Designing a nanobody against a YppF-like protein

How does a binder grip a surface where oily and charged side chains lie side by side? That was the problem posed by this largely helical site on a YppF-like protein from Bacillaceae. Its leucines, valines and aromatic rings offered surface to bury, but among them lay lysines, acids and an arginine, which are costly to strip of water unless they receive a polar partner in return.

The target sequence was: MSVQNLINAFNEVKGRKPATADELLDFVQVNYLRGSLSLYEYQNYFKELHAQGAKKPEYFPHEELKAF

The starting nanobody was: DVQLVESGGGLVQPGGSLRLSCAASGFVSSINVMGWFRQAPGKEREFIGAINWRRGLTYYAISERGRFTISRDNSKNTLYLQMNSLRPEDTAVYYCAAEKEPSGILDIEDAMDYWGQGTLVTVSS

Co-folded model of the target and the binder:
């Protein structure tokens, strides 16, 4: 469900579908940095995108991810 | 409003290092994210990385290979880009940019509210 919403948002922004799950994950990680996604939304998307083939690792420090 | 001024660009040989600075002034307390972009001749501007100003959290674009480090000095309201192991393909105008507050704009470049003038980095033997 939520990954399809990401694909739609990516398409609105970029004018094309994402080429890889890692492109979507990049999109997610940047928007978590900006505070546009909550920690739980970010972690949920990260998990879901890795289930769909994303290979990009966890980019943010462990202590940041435990701040909640 | 926020004003951004980059400095530190110049000519450097391959394998060299360079540190860019971006001094922020004005309503700096309103800054959410500051970041670095670059535009090589004939190419689109590309995102390098950013820092969330209040949280200190950094992110680097997927194409970045660990040669660049973003840091800040809160006492001087200054963002830095440390570039190591420079290559000719790093030749570009480097821009500092800042976002005032989160928006519904999901593209980080489009979300930036303030831009510096750019500083030229030339990597050539």
């Amino acid at each position: 469900m939520s990954v399809q919403n990401l694909i739609n948002a990516f398409n609105e922004v970029k004018g094309r579908k994402p080429a890889t799950a890692d492109e979507l994950l990049d999109f997610v990680q940047v928007n978590y940095l900006r505070g546009s996604l909550s920690l739980y939304e970010y972690q949920n998307y990260f998990k879901e995108l890795h289930a769909q083939g994303a290979k990009k690792p966890e980019y943010f420090p462990h202590e940041e991810l435990k701040a909640f | 409003d926020v004003q951004l001024v980059e400095s530190g660009g110049g000519l450097v040989q391959p394998g060299g290092s360079l540190r860019l600075s971006c001094a922020a002034s004005g309503f700096v307390s309103s800054i959410n994210v500051m970041g670095w972009f670059r535009q090589a001749p004939g190419k689109e501007r590309e995102f390098i990385g950013a820092i969330n100003w209040r949280r200190g959290l950094t992110y680097y674009a997927i194409s970045e290979r660990g040669r660049f480090t973003i840091s800040r000095d809160n006492s001087k309201n200054t963002l830095y880009l440390q570039m190591n192991s420079l290559r000719p393909e790093d030749t570009a105008v480097y821009y500092c940019a800042a976002e005032k507050e989160p928006s519904g704009i999901l593209d980080i470049e489009d979300a930036m509210d303030y831009w510096g003038q750019g500083t030229l980095v030339t990597v050539s033997s």

The structures and binding outcomes here were all computed, with no laboratory measurement behind them. Residues were numbered sequentially along each chain, without an antibody numbering scheme. Each step made a change in the best design so far, which we will call the reference, and was judged against it. At the outset, the reference was the starting nanobody.

1. E99W, in the binder's CDR3 loop, weakened predicted binding. Glu99 had formed a salt bridge with the target's Arg34, and with tryptophan there the complex could not be modelled reliably. Trading a complementary charge for a bulky neutral ring was a plausible cause, though there were no trustworthy new contacts to confirm it.

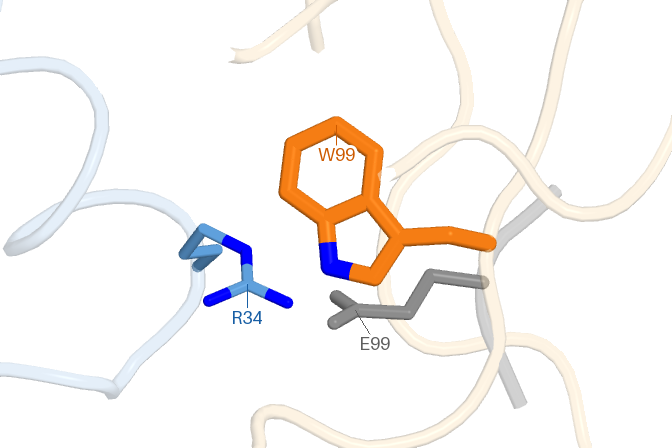
The E99W change, with the old side chain in gray, the new one in orange and the target's Arg34 in blue. The close-ups each come from a single predicted structure, whose polar contacts are dashed; the discussion ignores those that don't recur across predictions.

2. I105D, also in CDR3, left predicted binding about the same, and isoleucine stayed. Both residues hydrogen-bonded to the target's Arg34 through their backbone, which needs no particular side chain. That an acid could stand in for a hydrocarbon suggested that the isoleucine side chain had been contributing little.

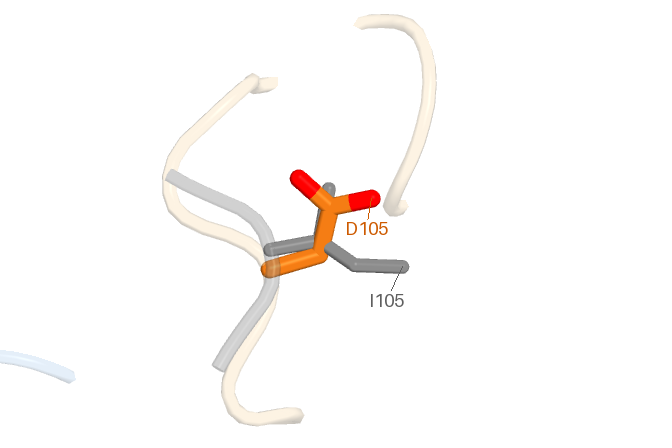
The I105D change, with no target residue near enough to be drawn.

3. With A50E, in CDR2, predicted binding was weaker. Ala50 had only grazed the target's Leu33, and the glutamate variant gave no dependable structure. Perhaps a longer, charged side chain found neither room nor a partner beside that nonpolar residue.

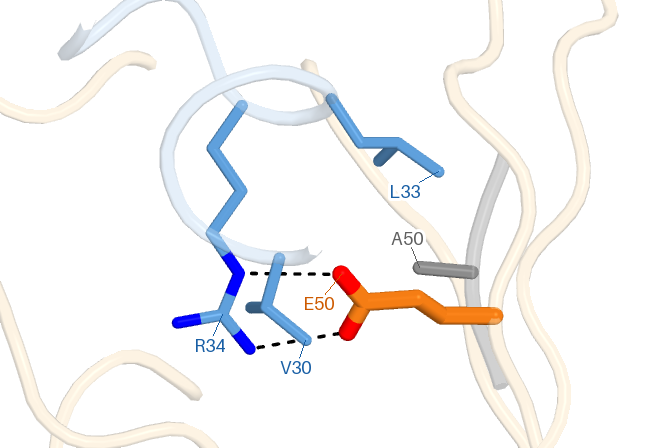
The A50E change beside target residues Val30, Leu33 and Arg34.

4. N52F, further along CDR2, gave weaker predicted binding. Asn52 had done two jobs, resting against the target's Leu33 and hydrogen-bonding to its backbone. The variant's placement was uncertain, but a phenyl ring cannot make that bond, which may have accounted for the loss.

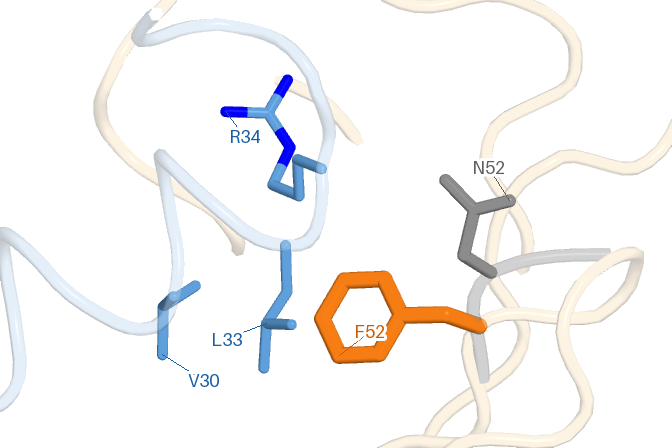
The N52F change with the target's Val30, Leu33 and Arg34.

5. N52W put a different ring at the same position, and predicted binding was again weaker than for the reference. No reliable arrangement emerged here either. Tryptophan does carry a hydrogen-bond donor, so the two results together hinted that the target's Leu33 backbone was better served by a compact amide. Asn52 stayed.

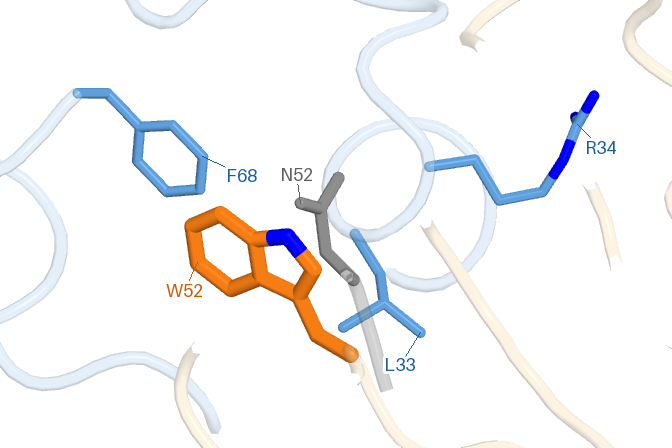
The N52W change with the target's Leu33, Arg34 and Phe68.

6. I105L, in CDR3, made predicted binding far stronger, and this design became the reference. Ile105 had offered only a backbone hydrogen bond to the target's Arg34, whereas leucine nestled against the target's Phe27, Asn31, Ser36 and Leu37. The binder's Gly104 took over the backbone bond, and its Pro102 also met Arg34, while CDR2 gave up some contacts with the target's Leu33 and Glu64. Moving a single methyl group had apparently let the loop settle differently and cover a partly hydrophobic patch.

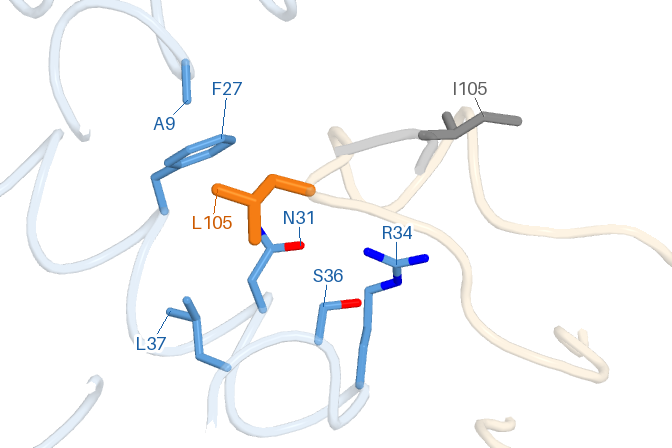
The I105L change, with the old binder laid onto the new pose, among target residues Ala9, Phe27, Asn31, Arg34, Ser36 and Leu37.

7. L106N, next door, strengthened predicted binding and joined I105L in the reference. Leu106 had leaned on the target's Arg34, and asparagine dropped that contact while keeping the backbone hydrogen bond to the target's Asn31. Elsewhere, binder Leu105 reached target Ala9, and binder Tyr59 gained a hydrogen bond to target Gln29. Removing hydrophobic bulk beside the arginine may have eased the fit of the surrounding interface.

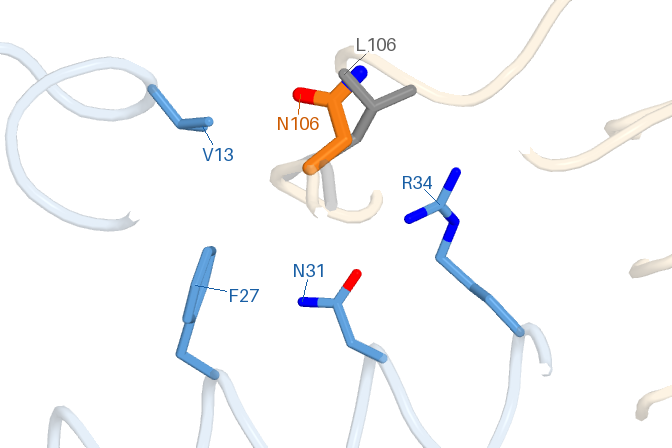
The L106N change near target residues Val13, Phe27, Asn31 and Arg34.

8. After Y59W, in CDR2, predicted binding was essentially unchanged, so the reference stood. The binder's tyrosine had lain against the target's Gln29, Val30, Leu33, Tyr59 and Phe60. Tryptophan covered much the same ground, exchanging Leu33 for Asp26, and it too hydrogen-bonded to Gln29. Either broad ring with a polar group seemed to suit this patch.

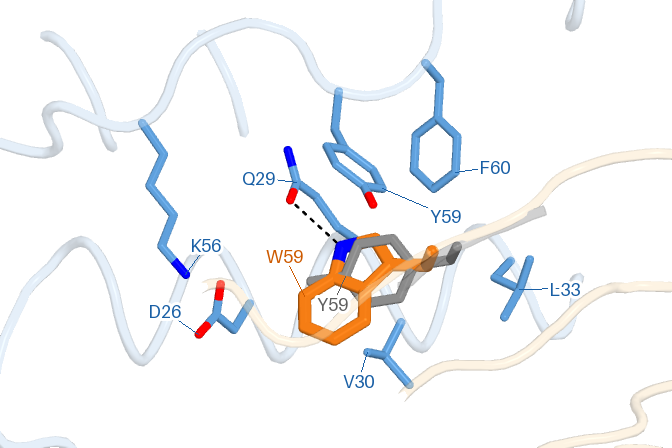
The Y59W change against target residues including Asp26, Gln29, Val30, Leu33, Tyr59 and Phe60.

9. D107R reversed a charge in CDR3 and weakened predicted binding. Asp107 had made a salt bridge with the target's Lys14. Arginine still touched that lysine and reached the target's Val13 as well, but it brought two positive charges together. Replacing attraction with repulsion probably outweighed the added packing.

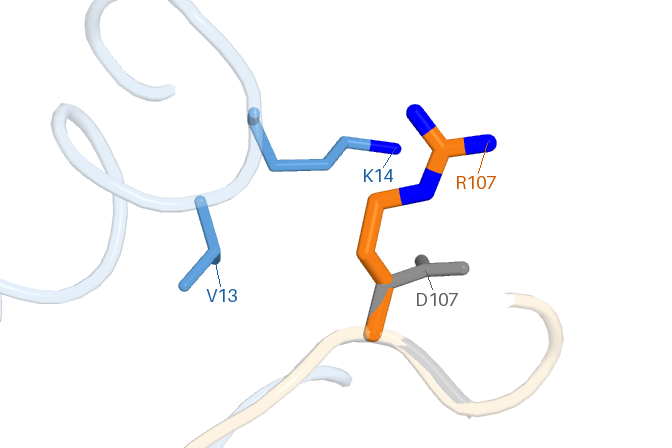
The D107R change beside the target's Val13 and Lys14.

10. P102V, in CDR3, made no appreciable difference to predicted binding and was not kept. Proline had only brushed the target's Arg34 and Ser36 in the reference, while valine sat more fully against both. Extra nonpolar contact with these polar residues appeared to be worth little.

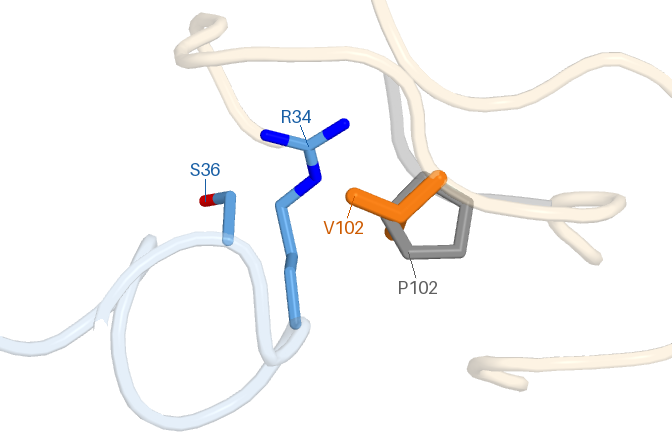
The P102V change beside the target's Arg34 and Ser36.

11. With A111Q, later in CDR3, predicted binding came out weaker. Alanine had rested against the target's Arg34, and glutamine kept that contact and added a hydrogen bond to it. The contacts alone did not explain the result. Possibly, confining and dehydrating a long polar side chain cost more than the new bond returned.

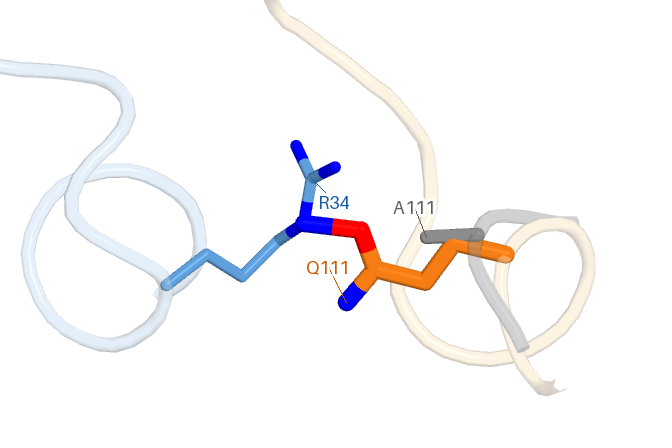
The A111Q change next to the target's Arg34.

12. R55Y, in CDR2, left predicted binding roughly level, and the reference was retained. Arg55 had touched and hydrogen-bonded to the target's Tyr32 and paired with its Glu64. Tyrosine instead lay against Lys66 and Phe68 at the end of the target chain, and the binder's Asn52 also met Phe68. New packing may have compensated for the lost polar bonds.

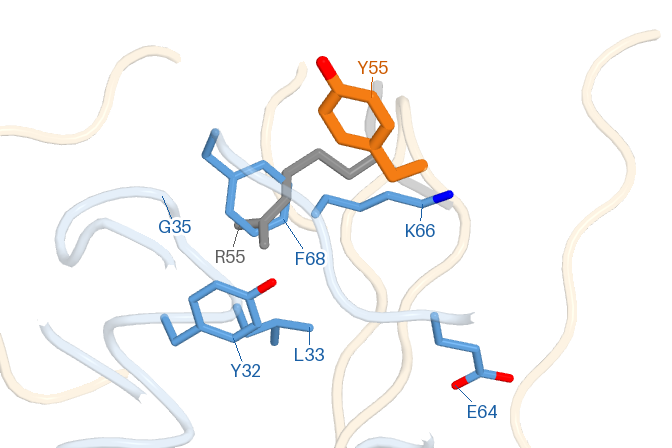
The R55Y change with target residues including Tyr32, Glu64, Lys66 and Phe68.

13. L105V shortened a CDR3 side chain with little effect on predicted binding, so leucine remained. Valine still met the target's Phe27, Asn31 and Leu37 but no longer its Ala9 or Ser36, suggesting that the retained contacts formed the heart of the patch. Notice that valine branches next to the backbone, just as isoleucine does. Branching alone therefore could not explain why the original isoleucine had missed this patch.

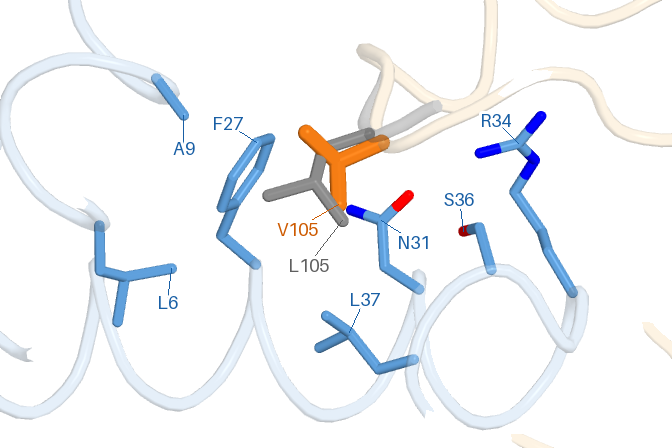
The L105V change among target residues including Ala9, Phe27, Asn31, Ser36 and Leu37.

14. S103P, in the same loop, led to weaker predicted binding. Both serine and proline made only glancing contact with the target's Arg34, so the local contacts offered no explanation. Proline restricts the backbone and removes its amide hydrogen, which might have disturbed the loop. In keeping with that idea, binder Leu105 lost touch with target Ala9, although this had also happened in neutral steps.

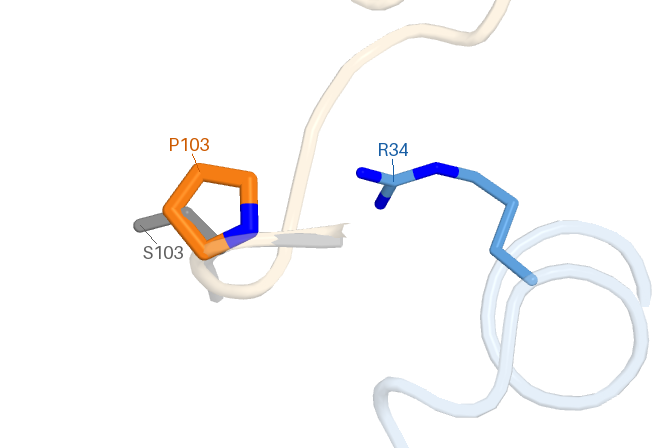
The S103P change near the target's Arg34.

15. With L57N, in CDR2, predicted binding held about steady, and the change was not adopted. Leu57 had pressed against the target's Tyr32, while asparagine merely skimmed that ring and its neighbors. The binder's Arg55 also lost packing and a hydrogen bond with Tyr32. As with R55Y, this part of the interface seemed forgiving.

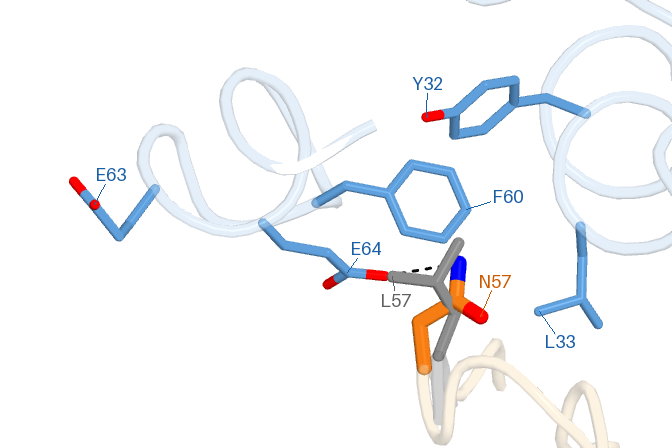
The L57N change with target residues Tyr32, Leu33, Phe60, Glu63 and Glu64.

16. V33W, in CDR1, made predicted binding far weaker. Valine and tryptophan both touched the target's Arg34, but other binder residues lost their contacts with the target's Gln29, Tyr59 and Ala9. Those losses hardly explained so large an effect, since each had been tolerated in other steps. One possibility was that the big ring crowded the arginine's surroundings and kept the two proteins from seating well.

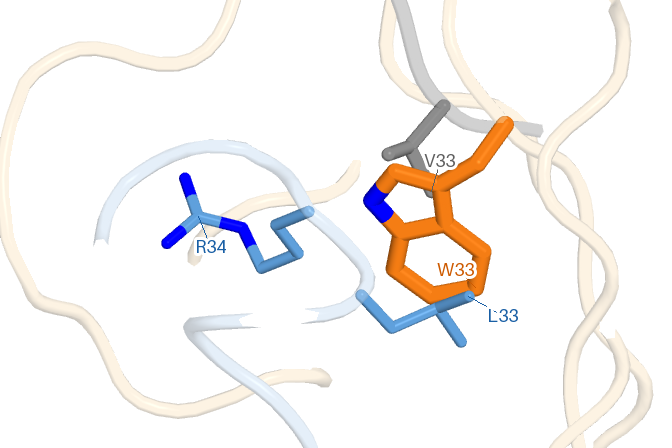
The V33W change beside the target's Leu33 and Arg34.

17. N106G removed a CDR3 side chain altogether, and predicted binding was much the same. Glycine preserved the backbone hydrogen bond to the target's Asn31. Asn106 stayed in the reference, but its amide looked dispensable, so the earlier gain from L106N had more likely come from removing leucine.

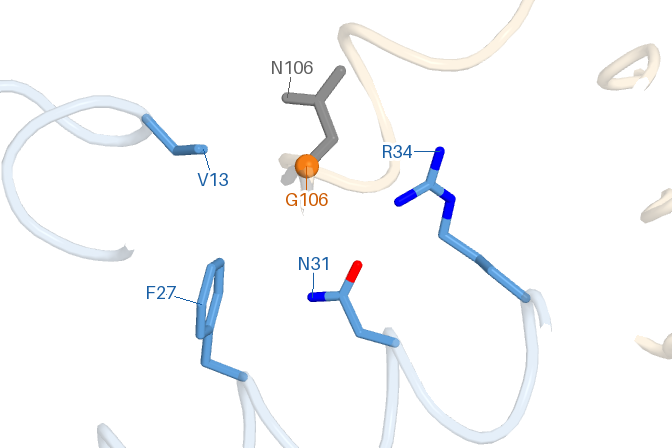
The N106G change near the target's Val13, Phe27, Asn31 and Arg34.

18. N106F placed a ring at that position and weakened predicted binding. The backbone bond to the target's Asn31 survived, and phenylalanine leaned on the target's Arg34, as leucine once had. Both large hydrophobic residues thus touched the arginine and fared worse than asparagine, while glycine did neither. Greasy bulk here appeared to be a liability.

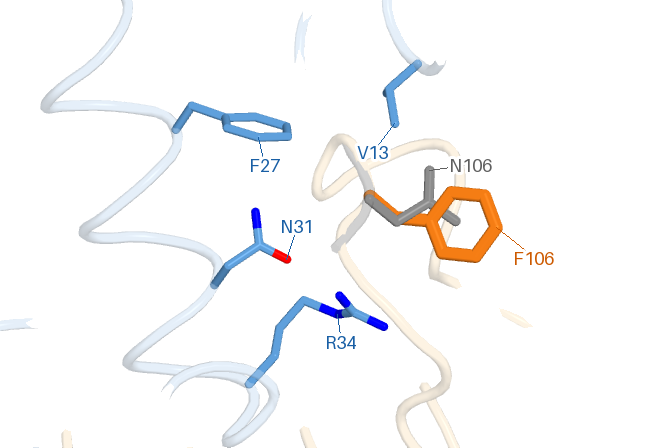
The N106F change near the target's Val13, Phe27, Asn31 and Arg34.

19. E99D, in CDR3, left predicted binding about where it was, and glutamate was retained. The shorter acid still formed the salt bridge with the target's Arg34. Set beside E99W, this suggested that the negative charge mattered more than its exact reach.

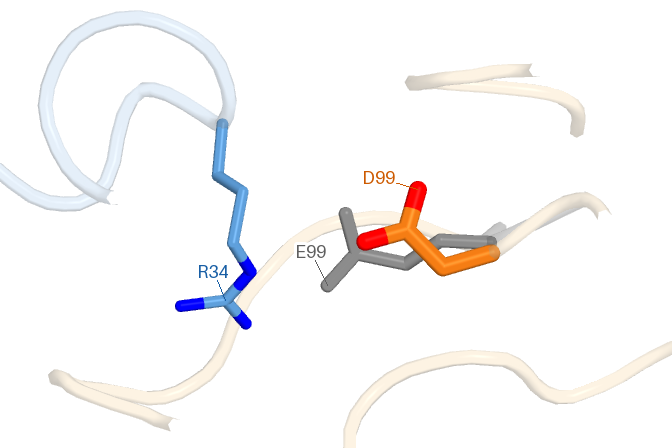
The E99D change next to the target's Arg34.

The best design overall was I105L/L106N, with far stronger predicted binding than the starting nanobody, although its interface was modelled with only moderate confidence.

Its sequence was: DVQLVESGGGLVQPGGSLRLSCAASGFVSSINVMGWFRQAPGKEREFIGAINWRRGLTYYAISERGRFTISRDNSKNTLYLQMNSLRPEDTAVYYCAAEKEPSGLNDIEDAMDYWGQGTLVTVSS

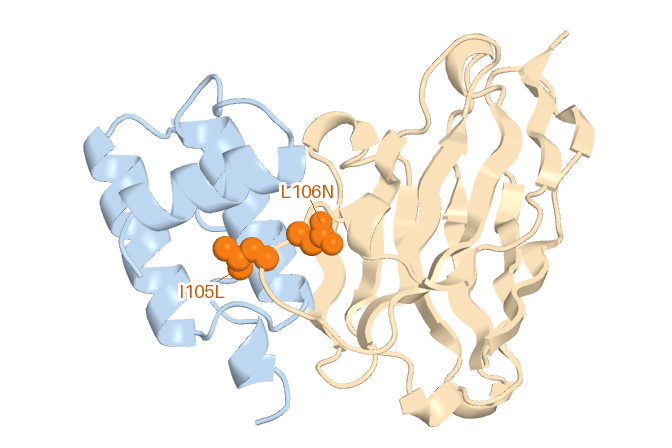
The whole final complex, with the target in pale blue, the binder in pale orange and the side chains changed by I105L/L106N as orange spheres.

So what did this target want from a binder? The predictions favored a close fit around its Arg34, with an acid at binder position 99, either glutamate or aspartate, and the small side chains of Val33 and Ala111 alongside. They also favored leucine or valine at binder position 105, covering the target's Phe27, Asn31 and Leu37. At position 106, where the backbone made the hydrogen bond, asparagine or glycine was enough.

Further out, the predictions favored binder Asp107 opposite the target's Lys14, and the compact Ala50 and Asn52 beside the target's Leu33. At binder position 59, tyrosine and tryptophan served equally over the target's Gln29, Val30, Tyr59 and Phe60. Binder positions 55, 57 and 102 each tolerated the alternative tried.

The predictions argued against large rings at binder positions 33, 52 and 99, long polar side chains at 50 and 111, hydrophobic bulk at 106, proline at 103 and a positive charge at 107. Above all, they favored covering the hydrophobic patch at the target's Phe27 and Leu37 while keeping its Arg34 paired and uncrowded.